A phenylalanine flanked by isoleucines marks the binding site on bacterial holo-[acyl-carrier-protein] synthase, a surface formed mostly by strands. An 87-residue minibinder lies against it with its second and third helices.

Target sequence: MILMDISDIFIGTDIVDVSRVKLSLEKQGKRFRDRIFSNAEQNYCDEKPLPEIHFSGKFAAKESIIKAIKSSGYKKVIPFNKIEIINSEFGAPNVLLDIDLLGDCKVSISHTNTHAIAMAIFISA

Starting binder: SPRDTPAGARNIFQRDFEAGMAELAALAGDSKSLHRQMRNLRQEYRRIKRFFSSPKEGDKPGLGLANIDASELLAVLRLIIEKAKAQ

Structure prediction before any mutation:
């Protein structure tokens, strides 16, 4: 509880071309998948009719999260696989961070067949 | 509707963002924390604003996605303003 302190809020946004992610999935396969996504994330995306849209959404989300956290002054490298985007049964994305950082992170993801966007907010402690 | 064209949507976004930033600046005083947040907001504003430029090569997310990004940035700006007022 931080009733007496003002939490700082930082944002990051990103846009991803779905066709470029599709090419990476096709050309690099498991190497691309495992560098960026957890097994749970891959299973979620692979169950969708157009997996590349959902991979693109999660990729944009992770880029957005990294931007938001870096904007708060965090200097360390954040590997993509230390960020996990887990969907609720109703589809809402939840952010799990496996890094030494105090704060909360939320993300929204939107897409068309050609692009995915995400916006993350990081609320520092 | 003006927001149904790239130029109109960009003008509305610019108007609303600059109004919010002026309000936040009046609240910020010498707060280093609020000025850091303002720099972050301006950085993302410039990035999103480019999505409304119609003749540019590169990223072309469509007006719908661009408007979603703009709306979400403005919501974050409003959140920061309201927190600053509560101090």

Every structure and outcome here comes from a computational prediction, with no laboratory measurement behind it. Each step makes one or more substitutions in the current lead, the best binder so far, and is compared with it. Residues belong to the binder unless identified as the target's.

The first step is L65→D in helix 3, where leucine rests against target S110, H111, T112, H115 and I117. Predicted affinity decreases sharply, and the binder can no longer be placed reliably. A charged carboxylate is probably a poor replacement for a nonpolar side chain in so enclosed a spot.

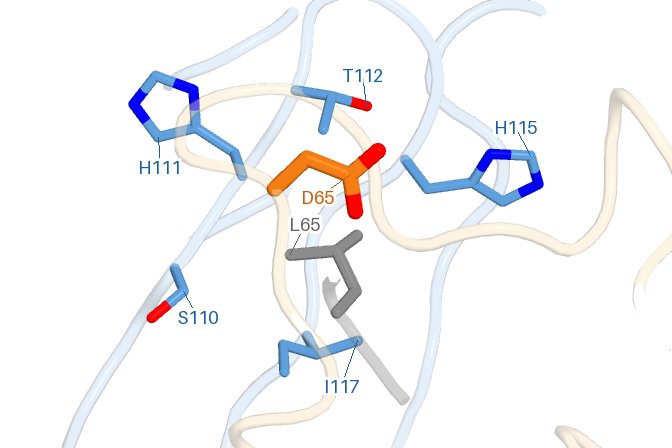
L65→D overlaid on the earlier pose, with the old side chain gray, the new one orange, and target S110, H111, T112, H115 and I117 blue. Dashes in these pictures mark polar contacts in a single prediction; a bond that most other predictions lack is treated as absent in the text.

Next come N40→S, K60→I and E72→G. N40, in helix 2, touches target F10 and hydrogen-bonds to target S71 and the I11 backbone. In helix 3, K60 grazes target H115, while E72 meets target S108 and M119. The modelled interface deteriorates. Serine keeps the hydrogen bonds but packs less, and glycine gives up a hydrogen bond to target S108; either loss could matter.

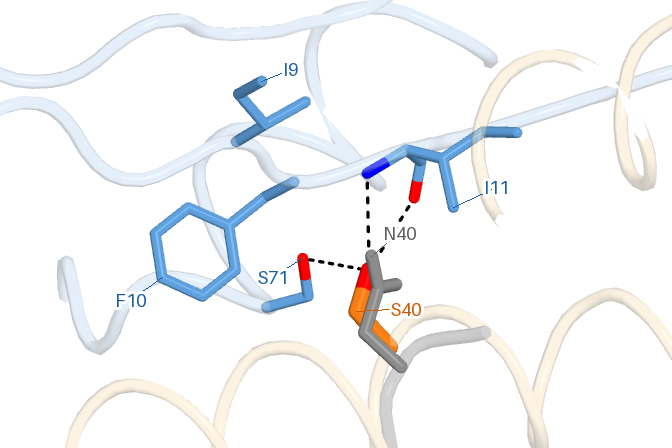
N40→S beside target I9, F10, I11 and S71.

N40→S is then combined with R47→T and K60→T. R47, in helix 2, hydrogen-bonds to target T13 and sits near the positive target K67. Computed binding goes up, making this the current lead. T47 packs against target T13, and T60 gains a backbone hydrogen bond with target H115. Relief of charge repulsion may contribute, though this step cannot apportion the credit.

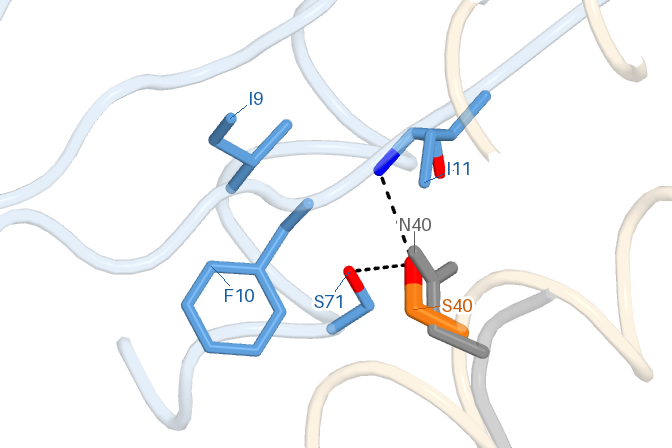
N40→S with target I9, F10, I11 and S71.

S40→N reverses one of those substitutions, at a serine hydrogen-bonded to target S71 and the I11 backbone. The modelled interface improves, and the current lead now carries only R47→T and K60→T. Asparagine preserves the bonds and also packs against target S71, suggesting that its longer amide fills the space better.

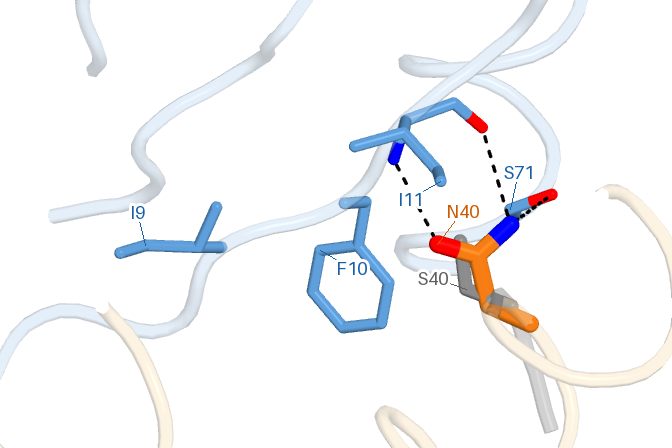
S40→N next to target I9, F10, I11 and S71.

P61→T replaces a helix 3 proline lying against target I15, H115 and I117. The substitution is predicted to destabilize the complex. Threonine touches target T112 instead, and neighboring T60 loses its bond to target H115. The rigid ring probably helps seat this end of the helix.

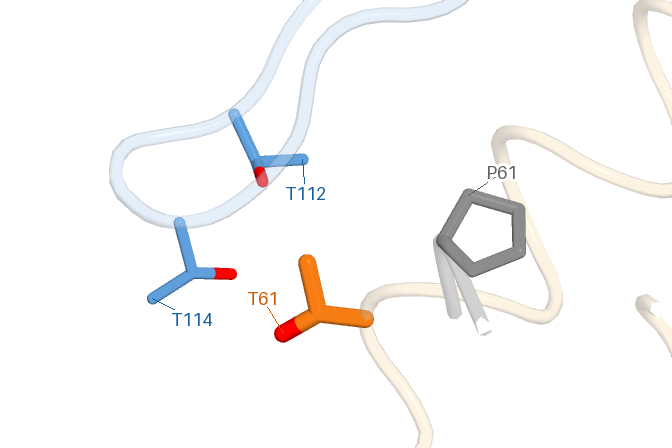
P61→T near target T112 and T114, with the old binder overlaid on the new pose.

The next step joins E44→K, L73→Y and A86→S. E44, in helix 2, lies over target I11 and G12 and hydrogen-bonds to the target T13 backbone. In helix 3, L73 touches target I11, and A86 has no lasting contact. Computed binding goes down steeply, leaving no dependable pose. Charge reversal and the bulky tyrosine are both plausible causes.

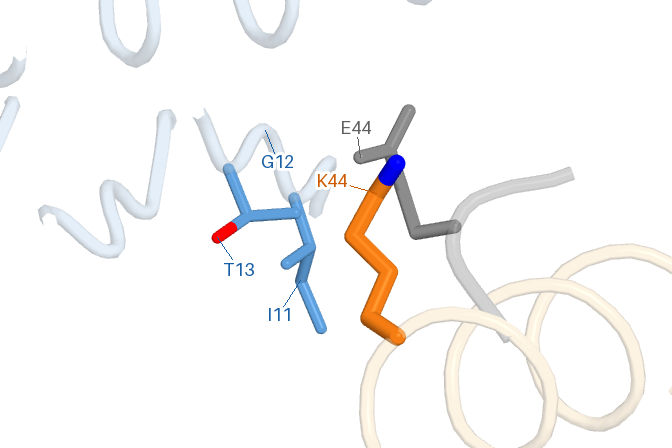
E44→K beside target I11, G12 and T13.

E44→K also appears with I48→P, L65→F and L79→R. I48 touches target T13, L65 occupies the patch around target H115, and L79 meets target I9. The set is predicted to be severely damaging, and the binder's position becomes uncertain. Proline could disrupt helix 2, but each of the others also alters an interface residue.

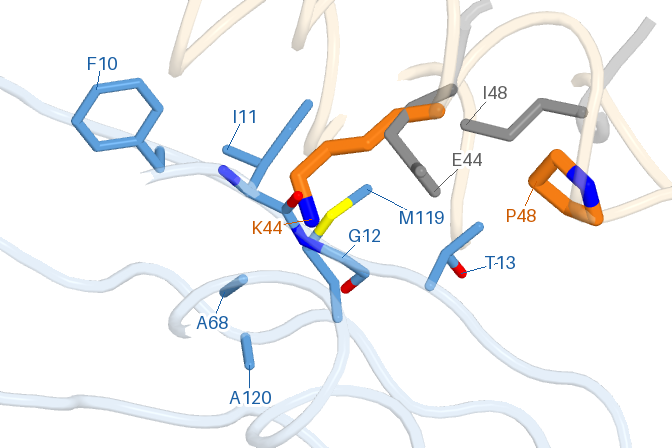
E44→K and I48→P overlaid on the earlier pose, near target F10, I11, G12 and T13.

T47→R, G62→V and D69→L follow. T47 touches target T13; in helix 3, G62 makes no regular contact, and D69 hydrogen-bonds to target T13 and touches target I117. Predicted affinity is essentially unchanged, so the current lead stays. L69 spans target T13, I15 and I117, V62 reaches target H115, and R47 presses against target K67. Added packing may offset charge repulsion.

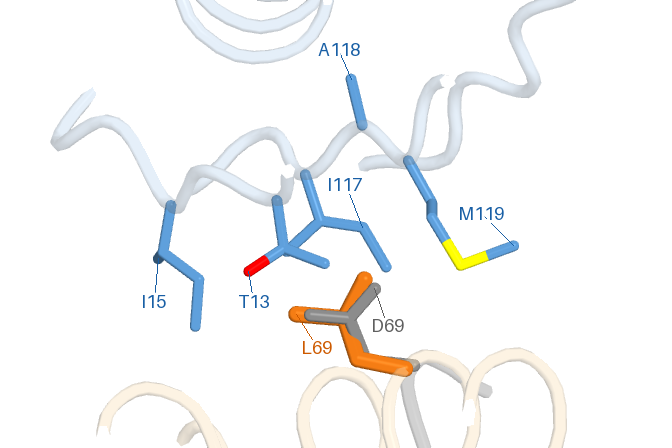
D69→L among target T13, I15, I117, A118 and M119.

Another step makes S33→N, N40→V and I68→F. S33 hydrogen-bonds to target D8, N40 bridges target I11 and S71, and I68 leans on target S110 and I117. The modelled interface deteriorates greatly, with no reliable arrangement to inspect. Valine lacks asparagine's hydrogen-bonding side chain, although crowding by phenylalanine could matter as much.

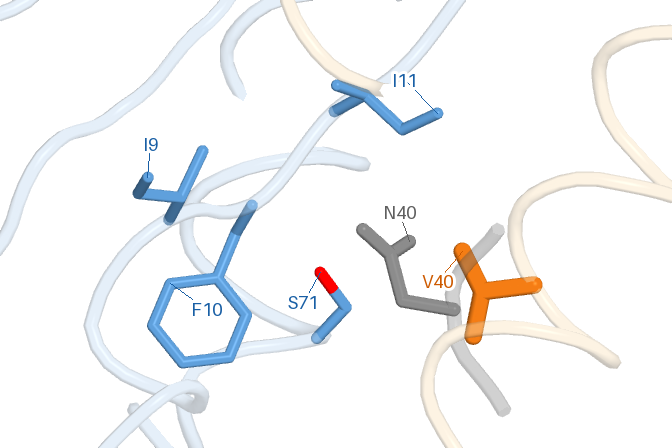
N40→V beside target I9, F10, I11 and S71.

T47→R is now made alone, replacing the threonine that rests on target T13. Predicted affinity decreases. Arginine forms a salt bridge with target D14 but also approaches target K67, while P61 loses target I117 and D69 its bond to target T13. In this background, repulsion and disturbed neighbors seem to outweigh the salt bridge.

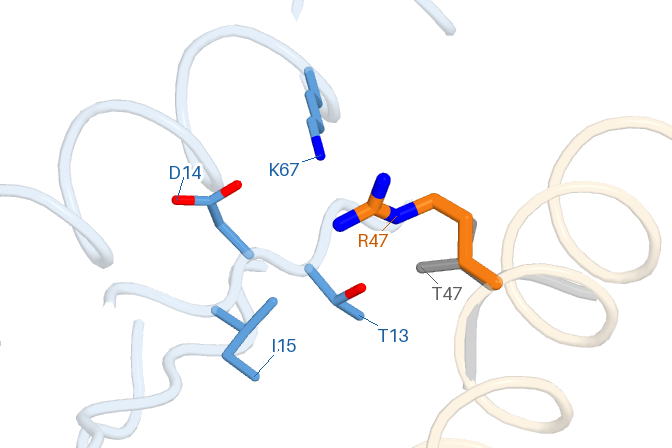
T47→R with target T13, D14, I15 and K67.

I12→A, in helix 1, accompanies G62→V and I68→K. Of the old residues, only I68 consistently touches the target, at S110 and I117. The combination is predicted to be tolerated, without gain, and is not kept. K68 hydrogen-bonds to target S110 and V62 meets target H115, while R36 loses its salt bridge to target D8. Gains and losses may cancel.

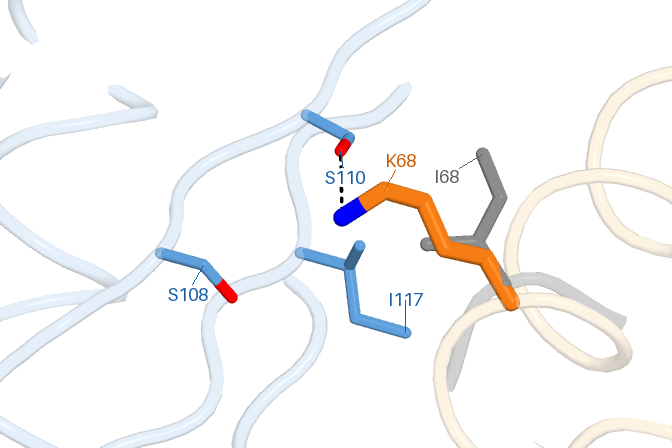
I68→K beside target S108, S110 and I117.

L65→V, D69→N and L79→E all fall in helix 3, at residues contacting the target's H115 patch, T13 and I9, respectively. They are predicted to destabilize the complex strongly, and no trustworthy pose emerges. Valine may be too short for the patch, and glutamate is an unlikely partner for the nonpolar target I9.

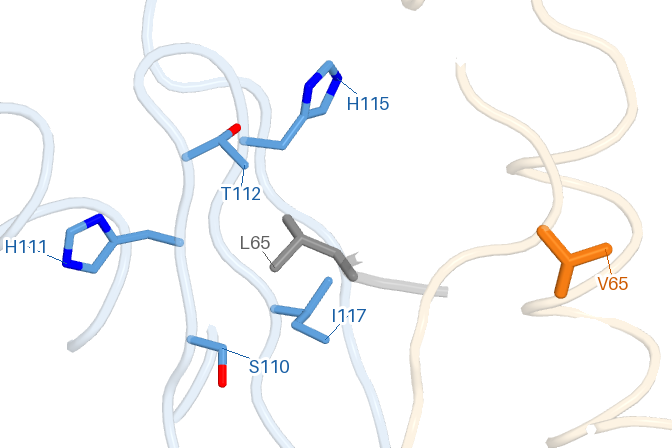
L65→V overlaid on the earlier pose, with target S110, H111, T112, H115 and I117.

The following step combines N40→T, L73→F and K83→R. N40 and L73 both contact target I11, and K83, late in helix 3, hydrogen-bonds to the backbone of target M4 and S7. Computed binding goes down markedly. F73 adds target M119 and R83 pairs with target D8, but R36 and Q37 lose that aspartate, and T40 merely grazes target S71. The new contacts apparently cannot replace helix 2's polar network.

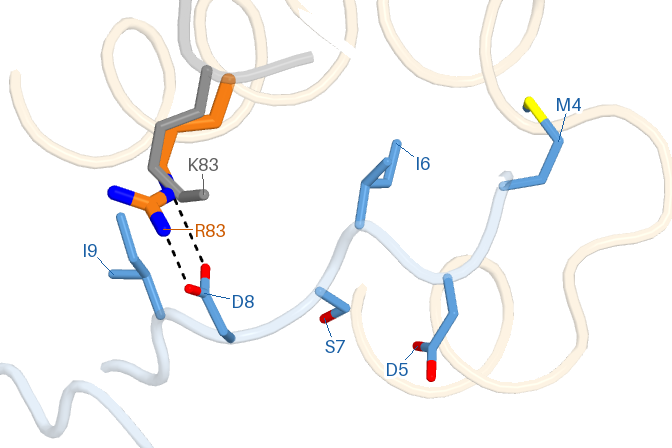
K83→R along target residues M4 through I9.

S1→N, Q37→M, D69→L and E72→G come next. S1 has no stable contact, whereas Q37 in helix 2 hydrogen-bonds to target D8 and the I9 backbone, D69 to target T13, and E72 to target S108. Computed binding holds about level, and the current lead remains. M37 lies along target D8, I9 and F10, and E44 gains a salt bridge with target K67, perhaps compensating for the lost hydrogen bonds.

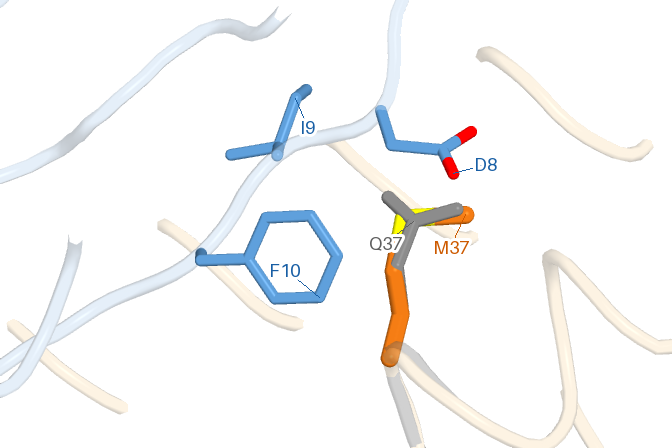
Q37→M beside target D8, I9 and F10.

R36→G, E44→A and E72→D each shorten a side chain. R36, in helix 2, pairs with target D8 and covers target F10, E44 bonds to the target T13 backbone, and E72 reaches target S108. Predicted affinity decreases greatly. The binder shifts to a different pose, with G36 out of contact, A44 on target T13 and D72 skimming target M119. The longer side chains may jointly set its alignment.

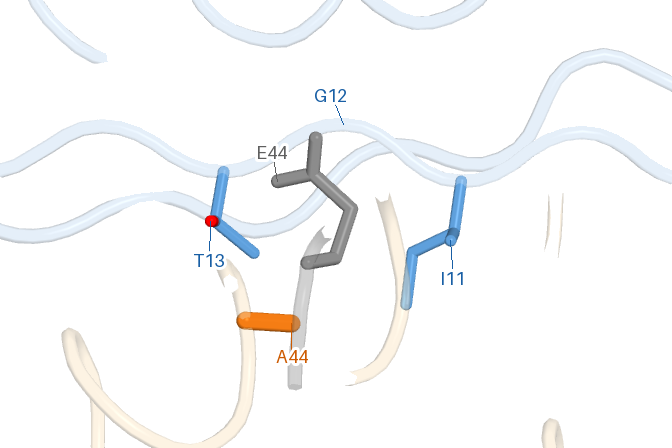
E44→A with target I11, G12 and T13.

Q37→A, N40→F, P61→A and D69→I involve both contacting helices. Q37 and N40 bond to the target backbone at I9 and I11, while P61 and D69 touch target I117. This step is predicted to be highly damaging and yields no credible placement. Lost hydrogen bonds and a large ring at position 40 are likely factors, though neither is isolated.

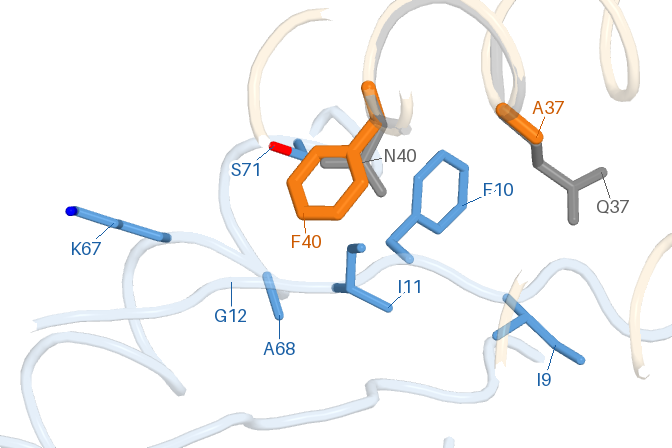
N40→F and Q37→A overlaid on the earlier pose, near target I9, F10, I11, K67 and S71.

N40→S, T60→K, L65→D and D69→L are then made together. N40 packs against target F10 and S71, T60 and L65 contact target H115, and D69 bonds to target T13. The modelled interface deteriorates substantially. Of leucine's whole patch, D65 retains only target I117. This fits the first step, although serine at position 40 probably adds to the cost.

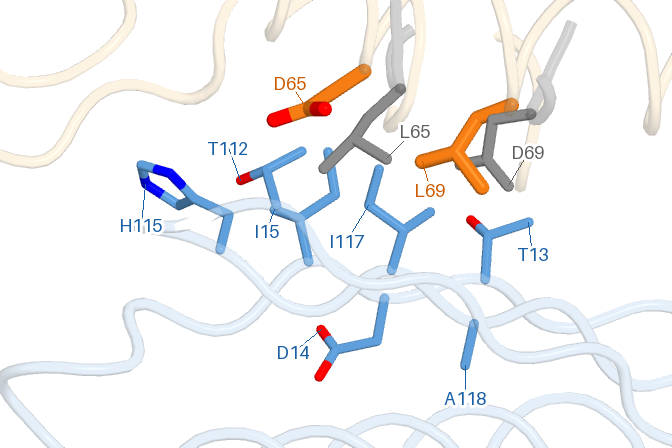
L65→D and D69→L among target T13, I15, T112, H115 and I117.

D69→L alone replaces the aspartate that bonds to target T13 and touches target I117. It is predicted to be tolerated, with no clear gain, and the current lead stands. Leucine packs against both residues, and E44 picks up a hydrogen bond to target T13, which suggests an even trade.

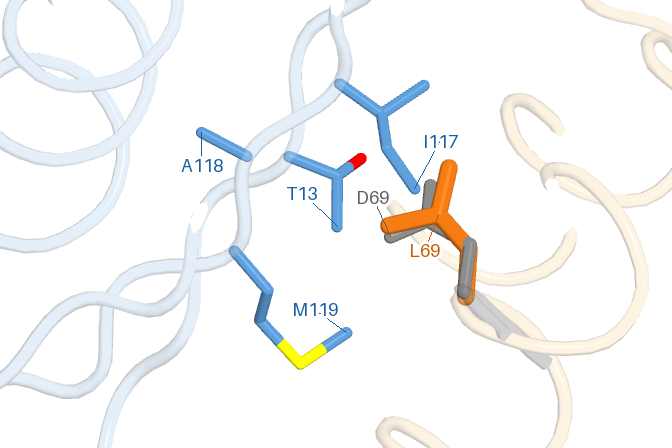
D69→L beside target T13, I117, A118 and M119.

T47→R, P55→I, D69→L and E72→G form the next set. T47 and D69 contact target T13, E72 meets target S108 and M119, and P55 sits in a loop without lasting contact. The combination is predicted to be advantageous and becomes the current lead. R47 hydrogen-bonds to the target T13 backbone and, like L69, packs against target I15, though it remains near target K67. I55 has no steady partner, and G72 only brushes the target. Arginine may sit better among these neighbors, but the contacts do not fully explain the gain.

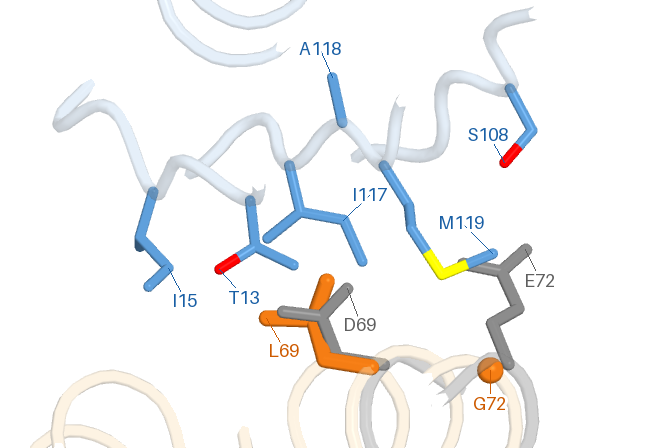
D69→L and E72→G with target T13, I15, S108, I117 and M119.

This last variant is the best overall, with predicted affinity far above that of the start. Its net substitutions are P55→I, K60→T, D69→L and E72→G.

Final binder: SPRDTPAGARNIFQRDFEAGMAELAALAGDSKSLHRQMRNLRQEYRRIKRFFSSIKEGDTPGLGLANILASGLLAVLRLIIEKAKAQ

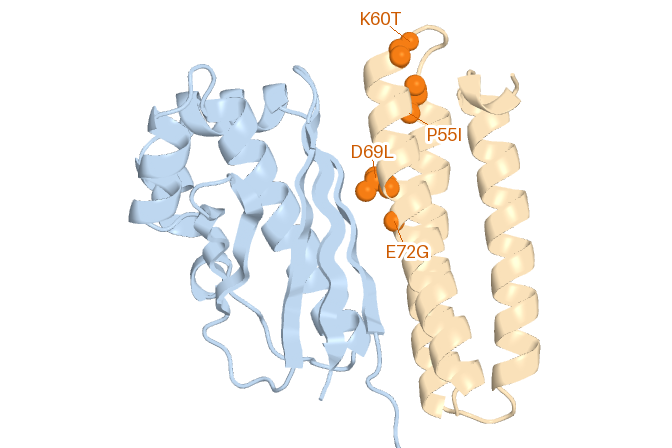
The final complex, with the target pale blue, the binder pale orange, and side chains that differ from the start as orange spheres.

For this target, the predictions favor a polar helix 2 running along target D8 to T13. Position 40 does best with asparagine, which links the target's backbone to its S71. R36 and E44 are worth keeping, although they were changed only alongside other residues. Position 47 depends on context: threonine beats arginine in a direct comparison, yet arginine appears in the best combination.

On helix 3, the predictions favor mostly nonpolar packing: leucine at 65 in the patch around target H115, proline at 61, and aliphatic side chains at 73, 76, 79 and 80 over target I9 and I11. Position 69 accepts aspartate or leucine, and 72 can be glycine in suitable company. The clearest thing to avoid is aspartate at 65. Combined substitutions also caution against other replacements for that leucine, beta-branched or aromatic residues at 40, lysine at 44, proline within helix 2 and a charge at 79.